# Fitting a nanobody to the helical face of an ATP-cone protein

A helical surface rich in alanine poses a problem of fit. Its short side chains offer little to grip, so a binder must bring nonpolar groups close to the backbone while accommodating the charged residues nearby. The target here, an ATP-cone domain-containing protein from Candidatus Saccharibacteria, presented such a surface, with alanines, a tyrosine and a leucine lying among glutamates and basic residues.

Target sequence: MMVVVTDVIKQYHRRRSSQPYDPEKLAASIYATCLSLHTPARQAELTAKQVSDNVSLWLQDKAEVTSEDLRQRAASALNALHPEAAYLYRHHNVIM

Starting nanobody (VHH): EVQLVESGGGLVQAGGSLRLSCVASGITSSLSFMAWYRQPPGNERDWVATIVGDLKFYADSVKGRFTVSRDNAKNTLYLQMNSLEPEDTATYYCWDMWRQIWGQGTLVTVSS

Here is the predicted structure of the unmutated complex.
């Protein structure tokens, strides 16, 4: 599935760079968030994969999303598995 | 089919260094979600290091001595191991976390 992710840019009338959705990159962000909270490596791996799979399913009927929409959906999916990581992920935009 | 092949293992004296390589073959987009594990003789596999994007994570027992890195042009993951100790003796495996594929392993033996 080829979904385009659009970044929001400060200059309102010039809103984009855009890139294809990369589920592996999302999984990497979730994994790093979990490890920063000292989650065991195997649990972090499984959590990251499950969140990525959930987001990919959610994207099936979409052609384009913003990076913020993507992040909020991933945080919601993560919250079912690891609420503390979801809080950190939702409020920390260095890991994307 | 994607395959991972480790190399660079061998016998080394305590205090020495080795660099392990893990070459990926088959169709792959990147090595952005990869880890090293090791299995000491008679024990379970233990996590050693992870590379995800630009971020690197290490088990406490190897911090400051081991460095994981990646060369995407060569589809190769590296583990630089310095200041080796006898306790580092193990078979070392690379692990593709996204594709869930283990390499065959390379044996490292550290003698005192």
């Amino acid at each position: 599935m080829m979904v385009v992710v659009t970044d929001v840019i400060k200059q309102y009338h010039r809103r984009r760079s855009s890139q294809p959705y990369d589920p592996e990159k999302l999984a990497a962000s979730i994994y790093a968030t979990c490890l920063s909270l000292h989650t065991p490596a195997r649990q972090a791996e499984l959590t990251a994969k499950q969140v990525s799979d959930n987001v990919s399913l959610w994207l099936q009927d979409k052609a384009e999303v913003t990076s913020e929409d993507l992040r909020q959906r991933a945080a919601s999916a993560l919250n079912a598995l690891h609420p503390e990581a979801a809080y950190l992920y939702r409020h920390h935009n260095v890991i994307m | 089919e994607v395959q991972l092949v480790e190399s660079g293992g061998g016998l080394v004296q305590a205090g020495g260094s080795l660099r392990l390589s893990c070459v990926a073959s088959g169709i792959t987009s990147s090595l952005s979600f990869m880890a090293w594990y090791r299995q000491p003789p008679g024990n379970e596999r233990d996590w050693v290091a992870t590379i995800v994007g630009d971020l690197k994570f290490y088990a406490d027992s190897v911090k400051g001595r081991f460095t994981v890195s990646r060369d995407n042009a060569k589809n190769t993951l590296y583990l630089q191991m310095n200041s080796l100790e006898p306790e580092d003796t193990a078979t070392y495996y690379c692990w593709d976390m996204w594709r869930q594929i283990w390499g065959q392993g390379t044996l490292v033996t550290v003698s005192s």

Every structure and binding effect described here was predicted by computation, not measured. Residues are numbered sequentially along each chain, without an antibody numbering scheme. In each round, a script made one or two swaps in the best design so far, called the parent.

## The starting interface

In the binder's CDR1, Ser32 hydrogen-bonded to target Glu24, and Phe33 lay across target Glu24, Ala27, Ala28 and Tyr31. In CDR2, Thr50 hydrogen-bonded to that tyrosine, while Val52 and Phe57 covered nonpolar surface around it. CDR3 gathered Trp95, Met97 and Gln100 around target Glu45 and spread Trp98 between two helical stretches. Framework Trp47 rested on target Ala41.

## The CDR3 loop

In round 1, R99Q was predicted to be a large loss for binding. Binder Arg99 had only grazed target Glu24, yet with glutamine there the nanobody could not be placed reliably. Losing a positive charge near the glutamate may have mattered, but so slight a contact did not explain so large an effect.

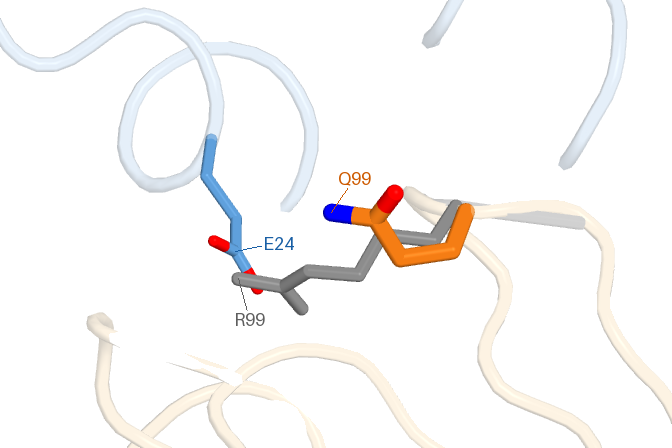
R99Q near target Glu24, with the variant laid onto the parent's pose, the old side chain gray, the new one orange and target residues blue. The close-ups each come from a single predicted structure, whose polar contacts are dashed; only those that persist from model to model count as bonds in the text.

Round 2 made W98H, and its computed effect on binding was strongly unfavorable. Binder Trp98 had spanned target Pro23, Glu24, Ala27, Lys49 and Ser52, whereas the histidine variant had no well-defined position. The smaller, more polar ring probably could not cover the same surface.

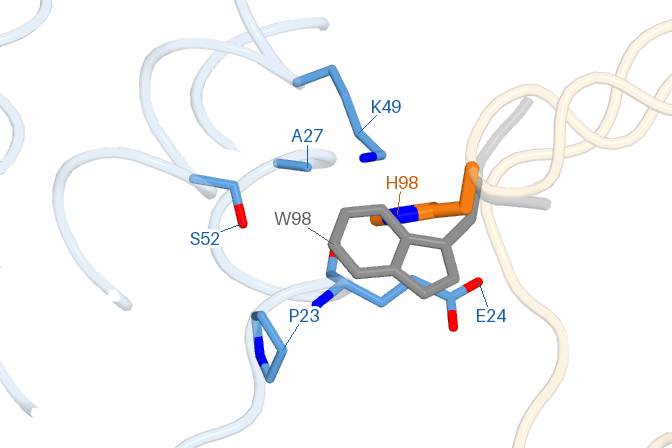
W98H laid onto the parent's pose, with target Pro23, Glu24, Ala27, Lys49 and Ser52.

## CDR1 and CDR2 along the alanine-rich helix

Predicted binding with F33L/F57L, in round 3, worsened sharply. Binder Phe33 had covered the patch around target Ala27 and Tyr31, and binder Phe57 had lain on target Ala32 and Leu35. No dependable complex emerged with the leucines, which kept the hydrophobicity but lacked the flat ring faces. Either swap could have been responsible.

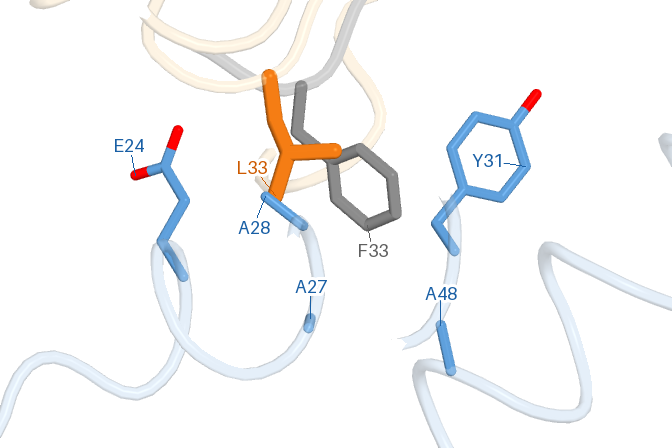
F33L beside target Glu24, Ala27, Ala28, Tyr31 and Ala48.

In round 4, T50I/F57M amounted to a large loss for modelled binding. Isoleucine lacked the hydroxyl through which binder Thr50 had bonded to target Tyr31, and methionine put a flexible chain where a ring had met target Ala32 and Leu35. The variant's placement was uncertain, and the two effects could not be separated.

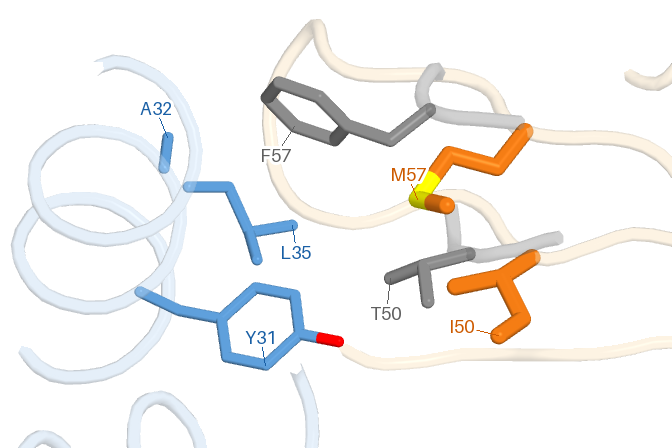
T50I/F57M with target Tyr31, Ala32 and Leu35.

The predicted effect of S32K/T50E on binding, in round 5, was very unfavorable. Binder Ser32 and Thr50 had hydrogen-bonded to target Glu24 and Tyr31, respectively, and no convincing arrangement survived their replacement. Although lysine can pair with glutamate, one or both of the long, charged side chains may have been too bulky for sites that had held small hydroxyl-bearing residues.

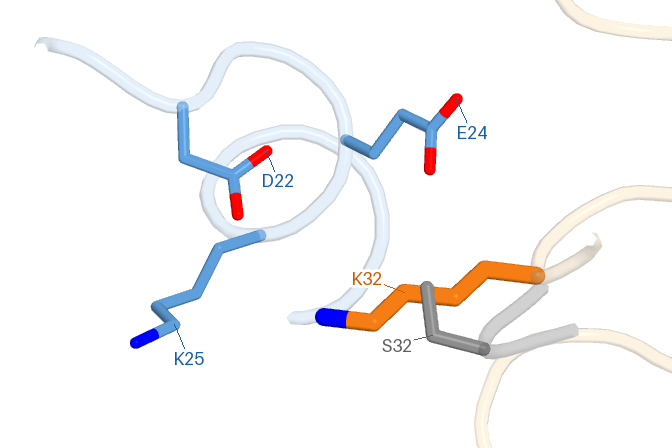
S32K near target Asp22, Glu24 and Lys25.

With G53A, in round 6, predicted binding improved. Gly53 in the binder's CDR2 had made no consistent contact, whereas alanine rested against target Glu24. Framework Tyr37 also gained a hydrogen bond to target Glu45. The added methyl group may have filled a small gap, and it may have steadied the loop, since alanine allows fewer backbone conformations than glycine. This variant became the parent.

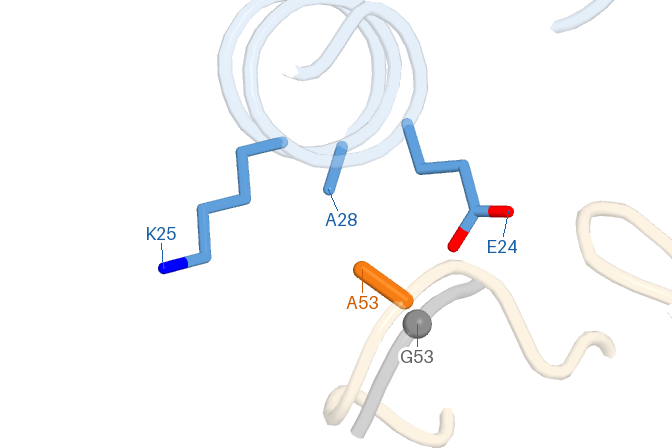
G53A with target Glu24, Lys25 and Ala28, the earlier binder laid onto the new pose.

Round 7 brought V52M, a predicted loss for binding. In the new parent, Val52 touched target Ala28, and methionine extended that reach to target Tyr31 and Ala32. Wider contact did not mean a better fit, perhaps because the longer chain crowded its neighbors or gave up more freedom on binding.

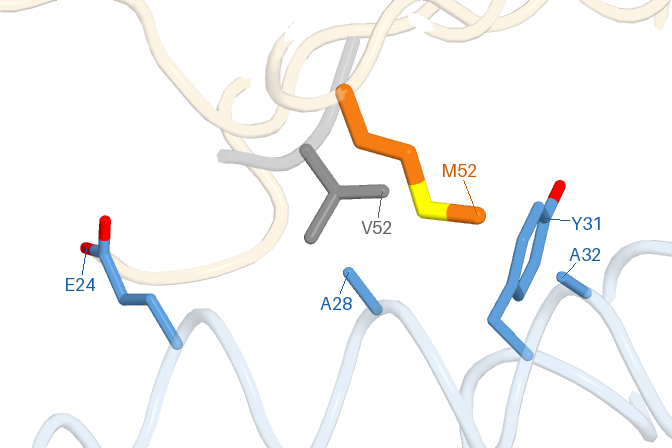
V52M among target Glu24, Ala28, Tyr31 and Ala32.

For F57R, in round 8, the computed effect on binding was severely unfavorable. The parent's Phe57 lay against target Tyr31, Ala32 and Leu35, but the arginine variant found no settled position. This largely nonpolar patch presumably offered little to compensate a charged group for the water it would shed.

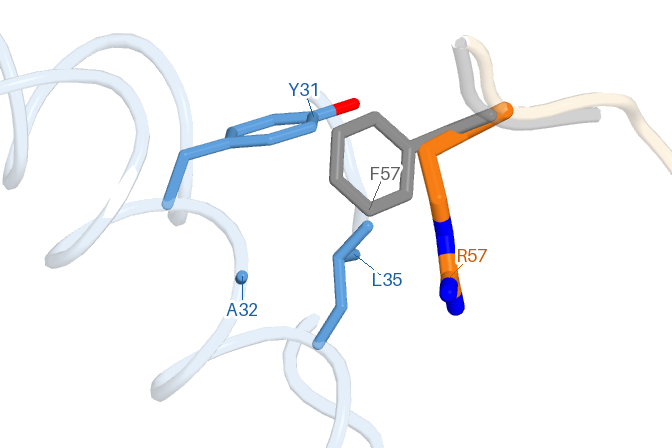
F57R facing target Tyr31, Ala32 and Leu35.

Modelled binding with F57Y, in round 9, fell steeply. Binder Tyr57 still met target Ala32 and Leu35 but lost the contact with target Tyr31. Because the only addition was a hydroxyl, the result suggested that the site had no room or no partner for a polar group at the ring's tip.

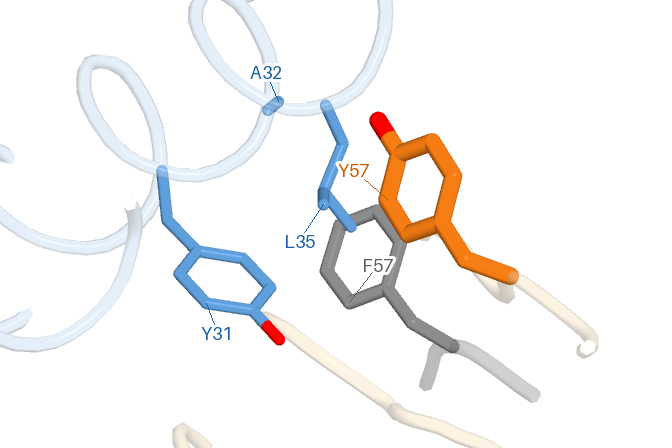
F57Y against target Tyr31, Ala32 and Leu35.

## The CDR3 and CDR2 sides of the site

In round 10, W98Y came out as a large predicted loss for binding. The parent's Trp98 linked target Ala27 with Lys49 and Ser52, while tyrosine touched only target Pro23 and Glu24. As with histidine, a single aromatic ring seemed too small to bridge the two helical stretches.

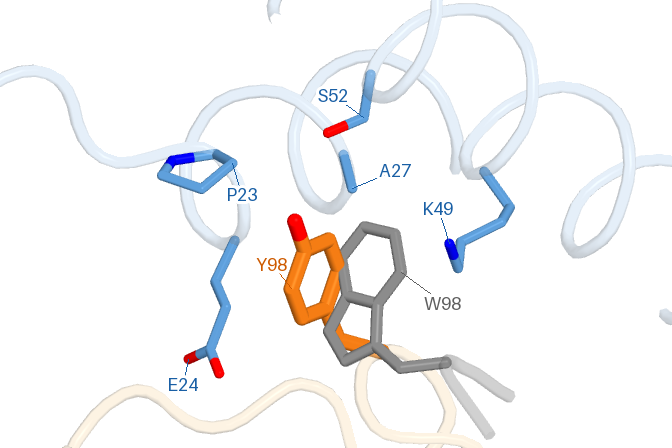
W98Y with target Pro23, Glu24, Ala27, Lys49 and Ser52.

The expected effect of F57V on binding, in round 11, was about neutral. Binder Val57 kept contact with target Tyr31 and Leu35, and binder Leu55 took over the contact with target Ala32. A ring was therefore apparently dispensable when the side chain stayed nonpolar and a neighbor covered the gap. With no clear gain, the parent kept Phe57.

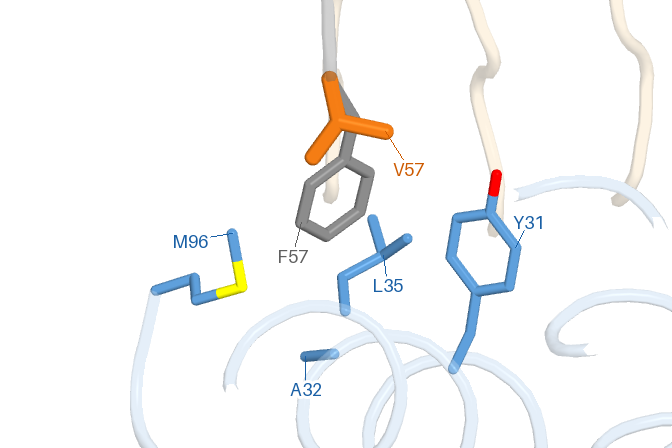
F57V beside target Tyr31, Ala32, Leu35 and Met96.

Predicted binding with Q100W worsened in round 12. Binder Gln100, bonded to target Glu45 at the start, only brushed target Leu46 and Lys49 in this parent. With tryptophan the nanobody adopted a different pose, in which the new ring met target Lys25, Leu26 and Leu70. Those contacts belonged to another arrangement and could not be read as additions to the old one.

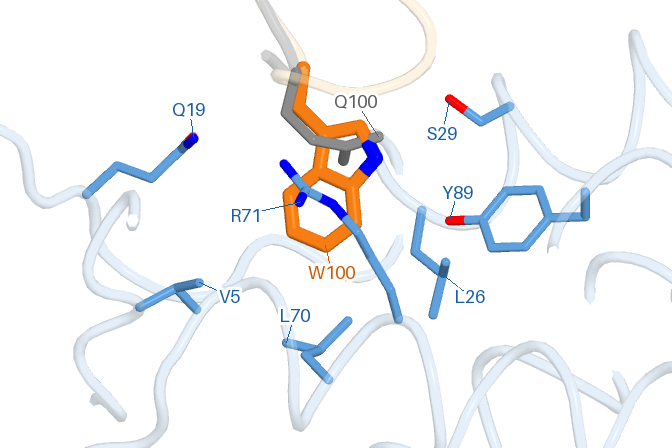
Q100W with target residues including Leu26 and Leu70, the earlier binder laid onto the new pose.

Round 13 made F57N, computed to be a major loss for binding. A small polar amide replaced the ring that had covered target Tyr31, Ala32 and Leu35, and the complex became poorly defined. Since the similarly small valine had been tolerated, polarity was a likelier cause than size.

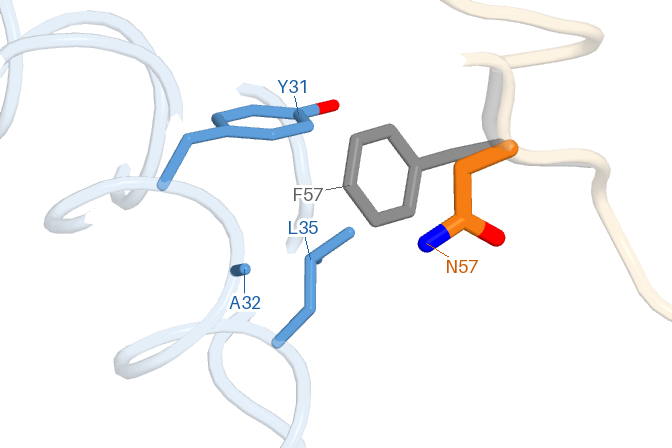
F57N laid onto the parent's pose, beside target Tyr31, Ala32 and Leu35.

In round 14, Q100E had a favorable predicted effect on binding. Where binder Gln100 had scarcely reached target Leu46 and Lys49, glutamate settled against the lysine. Glutamine and glutamate are nearly the same shape, so attraction between opposite charges was the simplest explanation. The swap joined G53A in the parent.

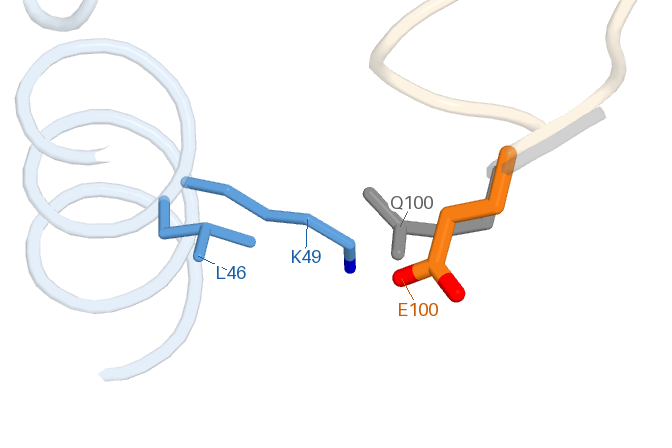
Q100E near target Leu46 and Lys49.

## The CDR2 turn

With K56T, in round 15, modelled binding held about level. Neither lysine nor threonine at binder position 56 made a lasting contact with the target, which was consistent with its charge and length mattering little. The swap was not retained.

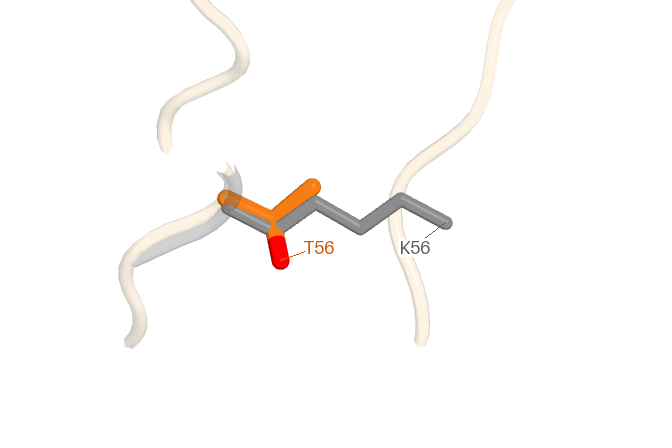
K56T, with no target residue close enough to be drawn.

In round 16, V52I/L55M made little difference to predicted binding. Binder Ile52 reached target Ala27 as well as Ala28, and binder Met55 rested on target Ala28, which leucine had only skimmed. Elsewhere, binder Met97 gained target Leu46, but binder Phe33 lost target Ala27 and binder Glu100 lost target Lys49. These changes may have offset one another, and the parent stood.

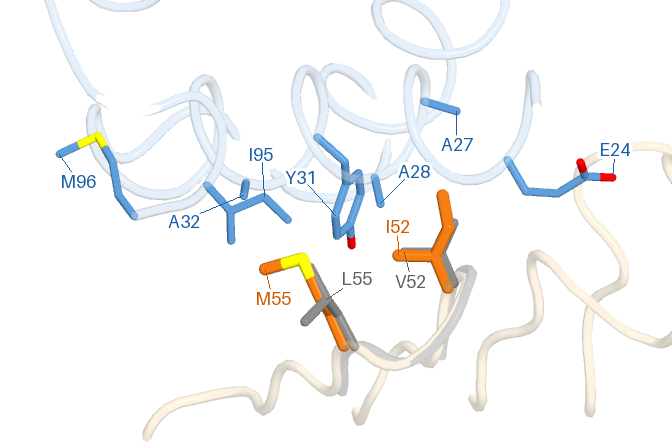
V52I/L55M with nearby target residues, including Ala27, Ala28, Tyr31 and Ile95.

The computed effect of V52R on binding, in round 17, was strongly unfavorable. Binder Val52 had sat on target Ala28, and the arginine variant could not be positioned with any certainty. Together with the methionine and isoleucine results, this suggested a close-fitting site suited to compact, branched, nonpolar residues.

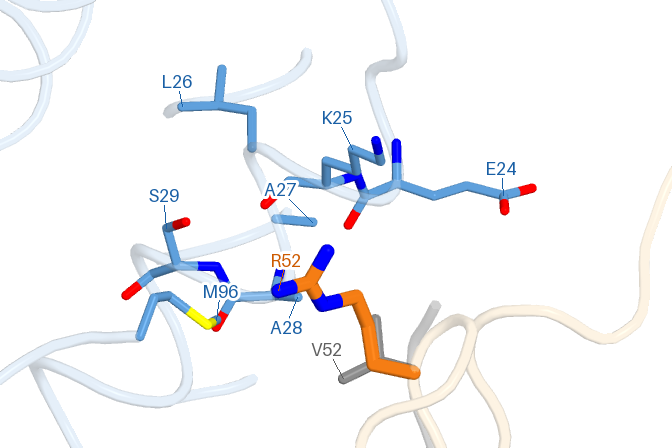
V52R laid onto the parent's pose, with target Glu24 through Ser29 and Met96.

## Around target Glu45 and Tyr31

Predicted binding with M34A/M97V improved in round 18. Position 34 in the binder's CDR1 had no regular target contact before or after. In CDR3, Met97 had touched target Glu45 and Lys49, while valine touched only the glutamate. Binder Phe33 gained contact with target Ala48, and binder Val52 with target Ala27. Shorter side chains may have let the surfaces settle closer, although neither swap could be credited alone. Both entered the parent.

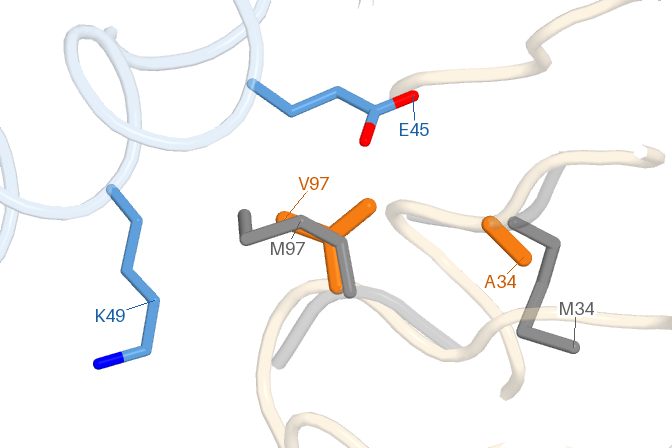
M34A/M97V with target Glu45 and Lys49.

In round 19, F57M/V97Q was a large loss for predicted binding. Binder Met57 retained target Tyr31 and Leu35 but lost Ala32. Binder Gln97 reached target Lys49 in addition to Glu45, while binder Trp95 lost its hydrogen bond to that glutamate. The new amide may have disturbed the bonding there, but methionine at position 57 had never been tried alone and could also have contributed. Neither swap was kept.

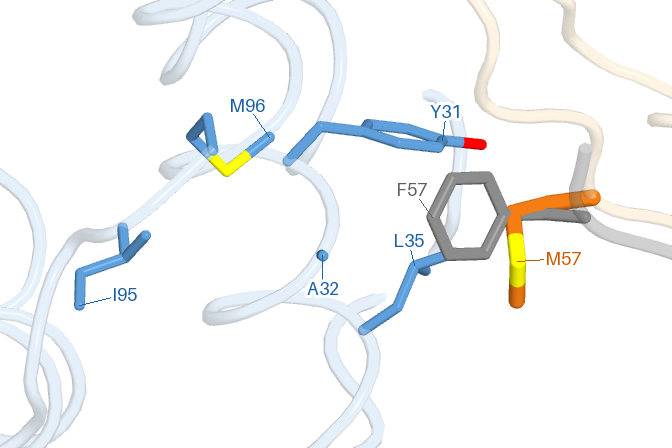
F57M beside target Tyr31, Ala32, Leu35, Ile95 and Met96.

## The interface as a whole

The best design was the parent established in round 18, carrying M34A/G53A/M97V/Q100E. Its predicted binding was far better than that of the starting nanobody, and its interface was modelled with confidence.

Final sequence: EVQLVESGGGLVQAGGSLRLSCVASGITSSLSFAAWYRQPPGNERDWVATIVADLKFYADSVKGRFTVSRDNAKNTLYLQMNSLEPEDTATYYCWDVWREIWGQGTLVTVSS

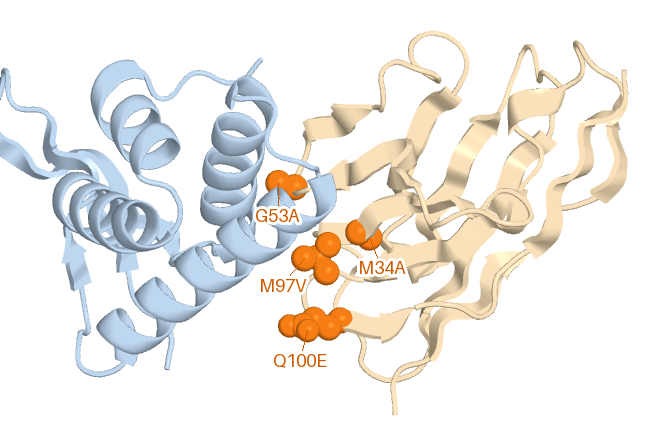
The final complex, with the target pale blue, the binder pale orange and side chains that differ from the start shown as orange spheres.

The predictions favored close nonpolar cover over the target's helices. Binder Trp98 bridged from target Pro23 and Ala27 to Lys49 and Ser52, and neither smaller ring could replace it. Binder position 57 suited phenylalanine or valine against target Tyr31 and Leu35, and position 52 suited a compact, branched residue over target Ala27 and Ala28. Small side chains were favored at binder position 53, where alanine met target Glu24, and at binder positions 34 and 97 as an alanine and valine pair.

Among the polar contacts, binder Tyr37 and Trp95 hydrogen-bonded to target Glu45, and the favored glutamate at binder position 100 formed a salt bridge with target Lys49. Binder Ser32 and Thr50 kept their bonds to target Glu24 and Tyr31, and binder Phe33 lay between target Ala27 and Ala48, although these three binder residues had been tested only in double swaps.

The predictions argued against polar or charged groups at binder position 57, long side chains at 52, tryptophan at 100, and exchanging Arg99 for glutamine. Overall, they favored keeping the broad aromatic contacts and making modest adjustments of size and charge around them.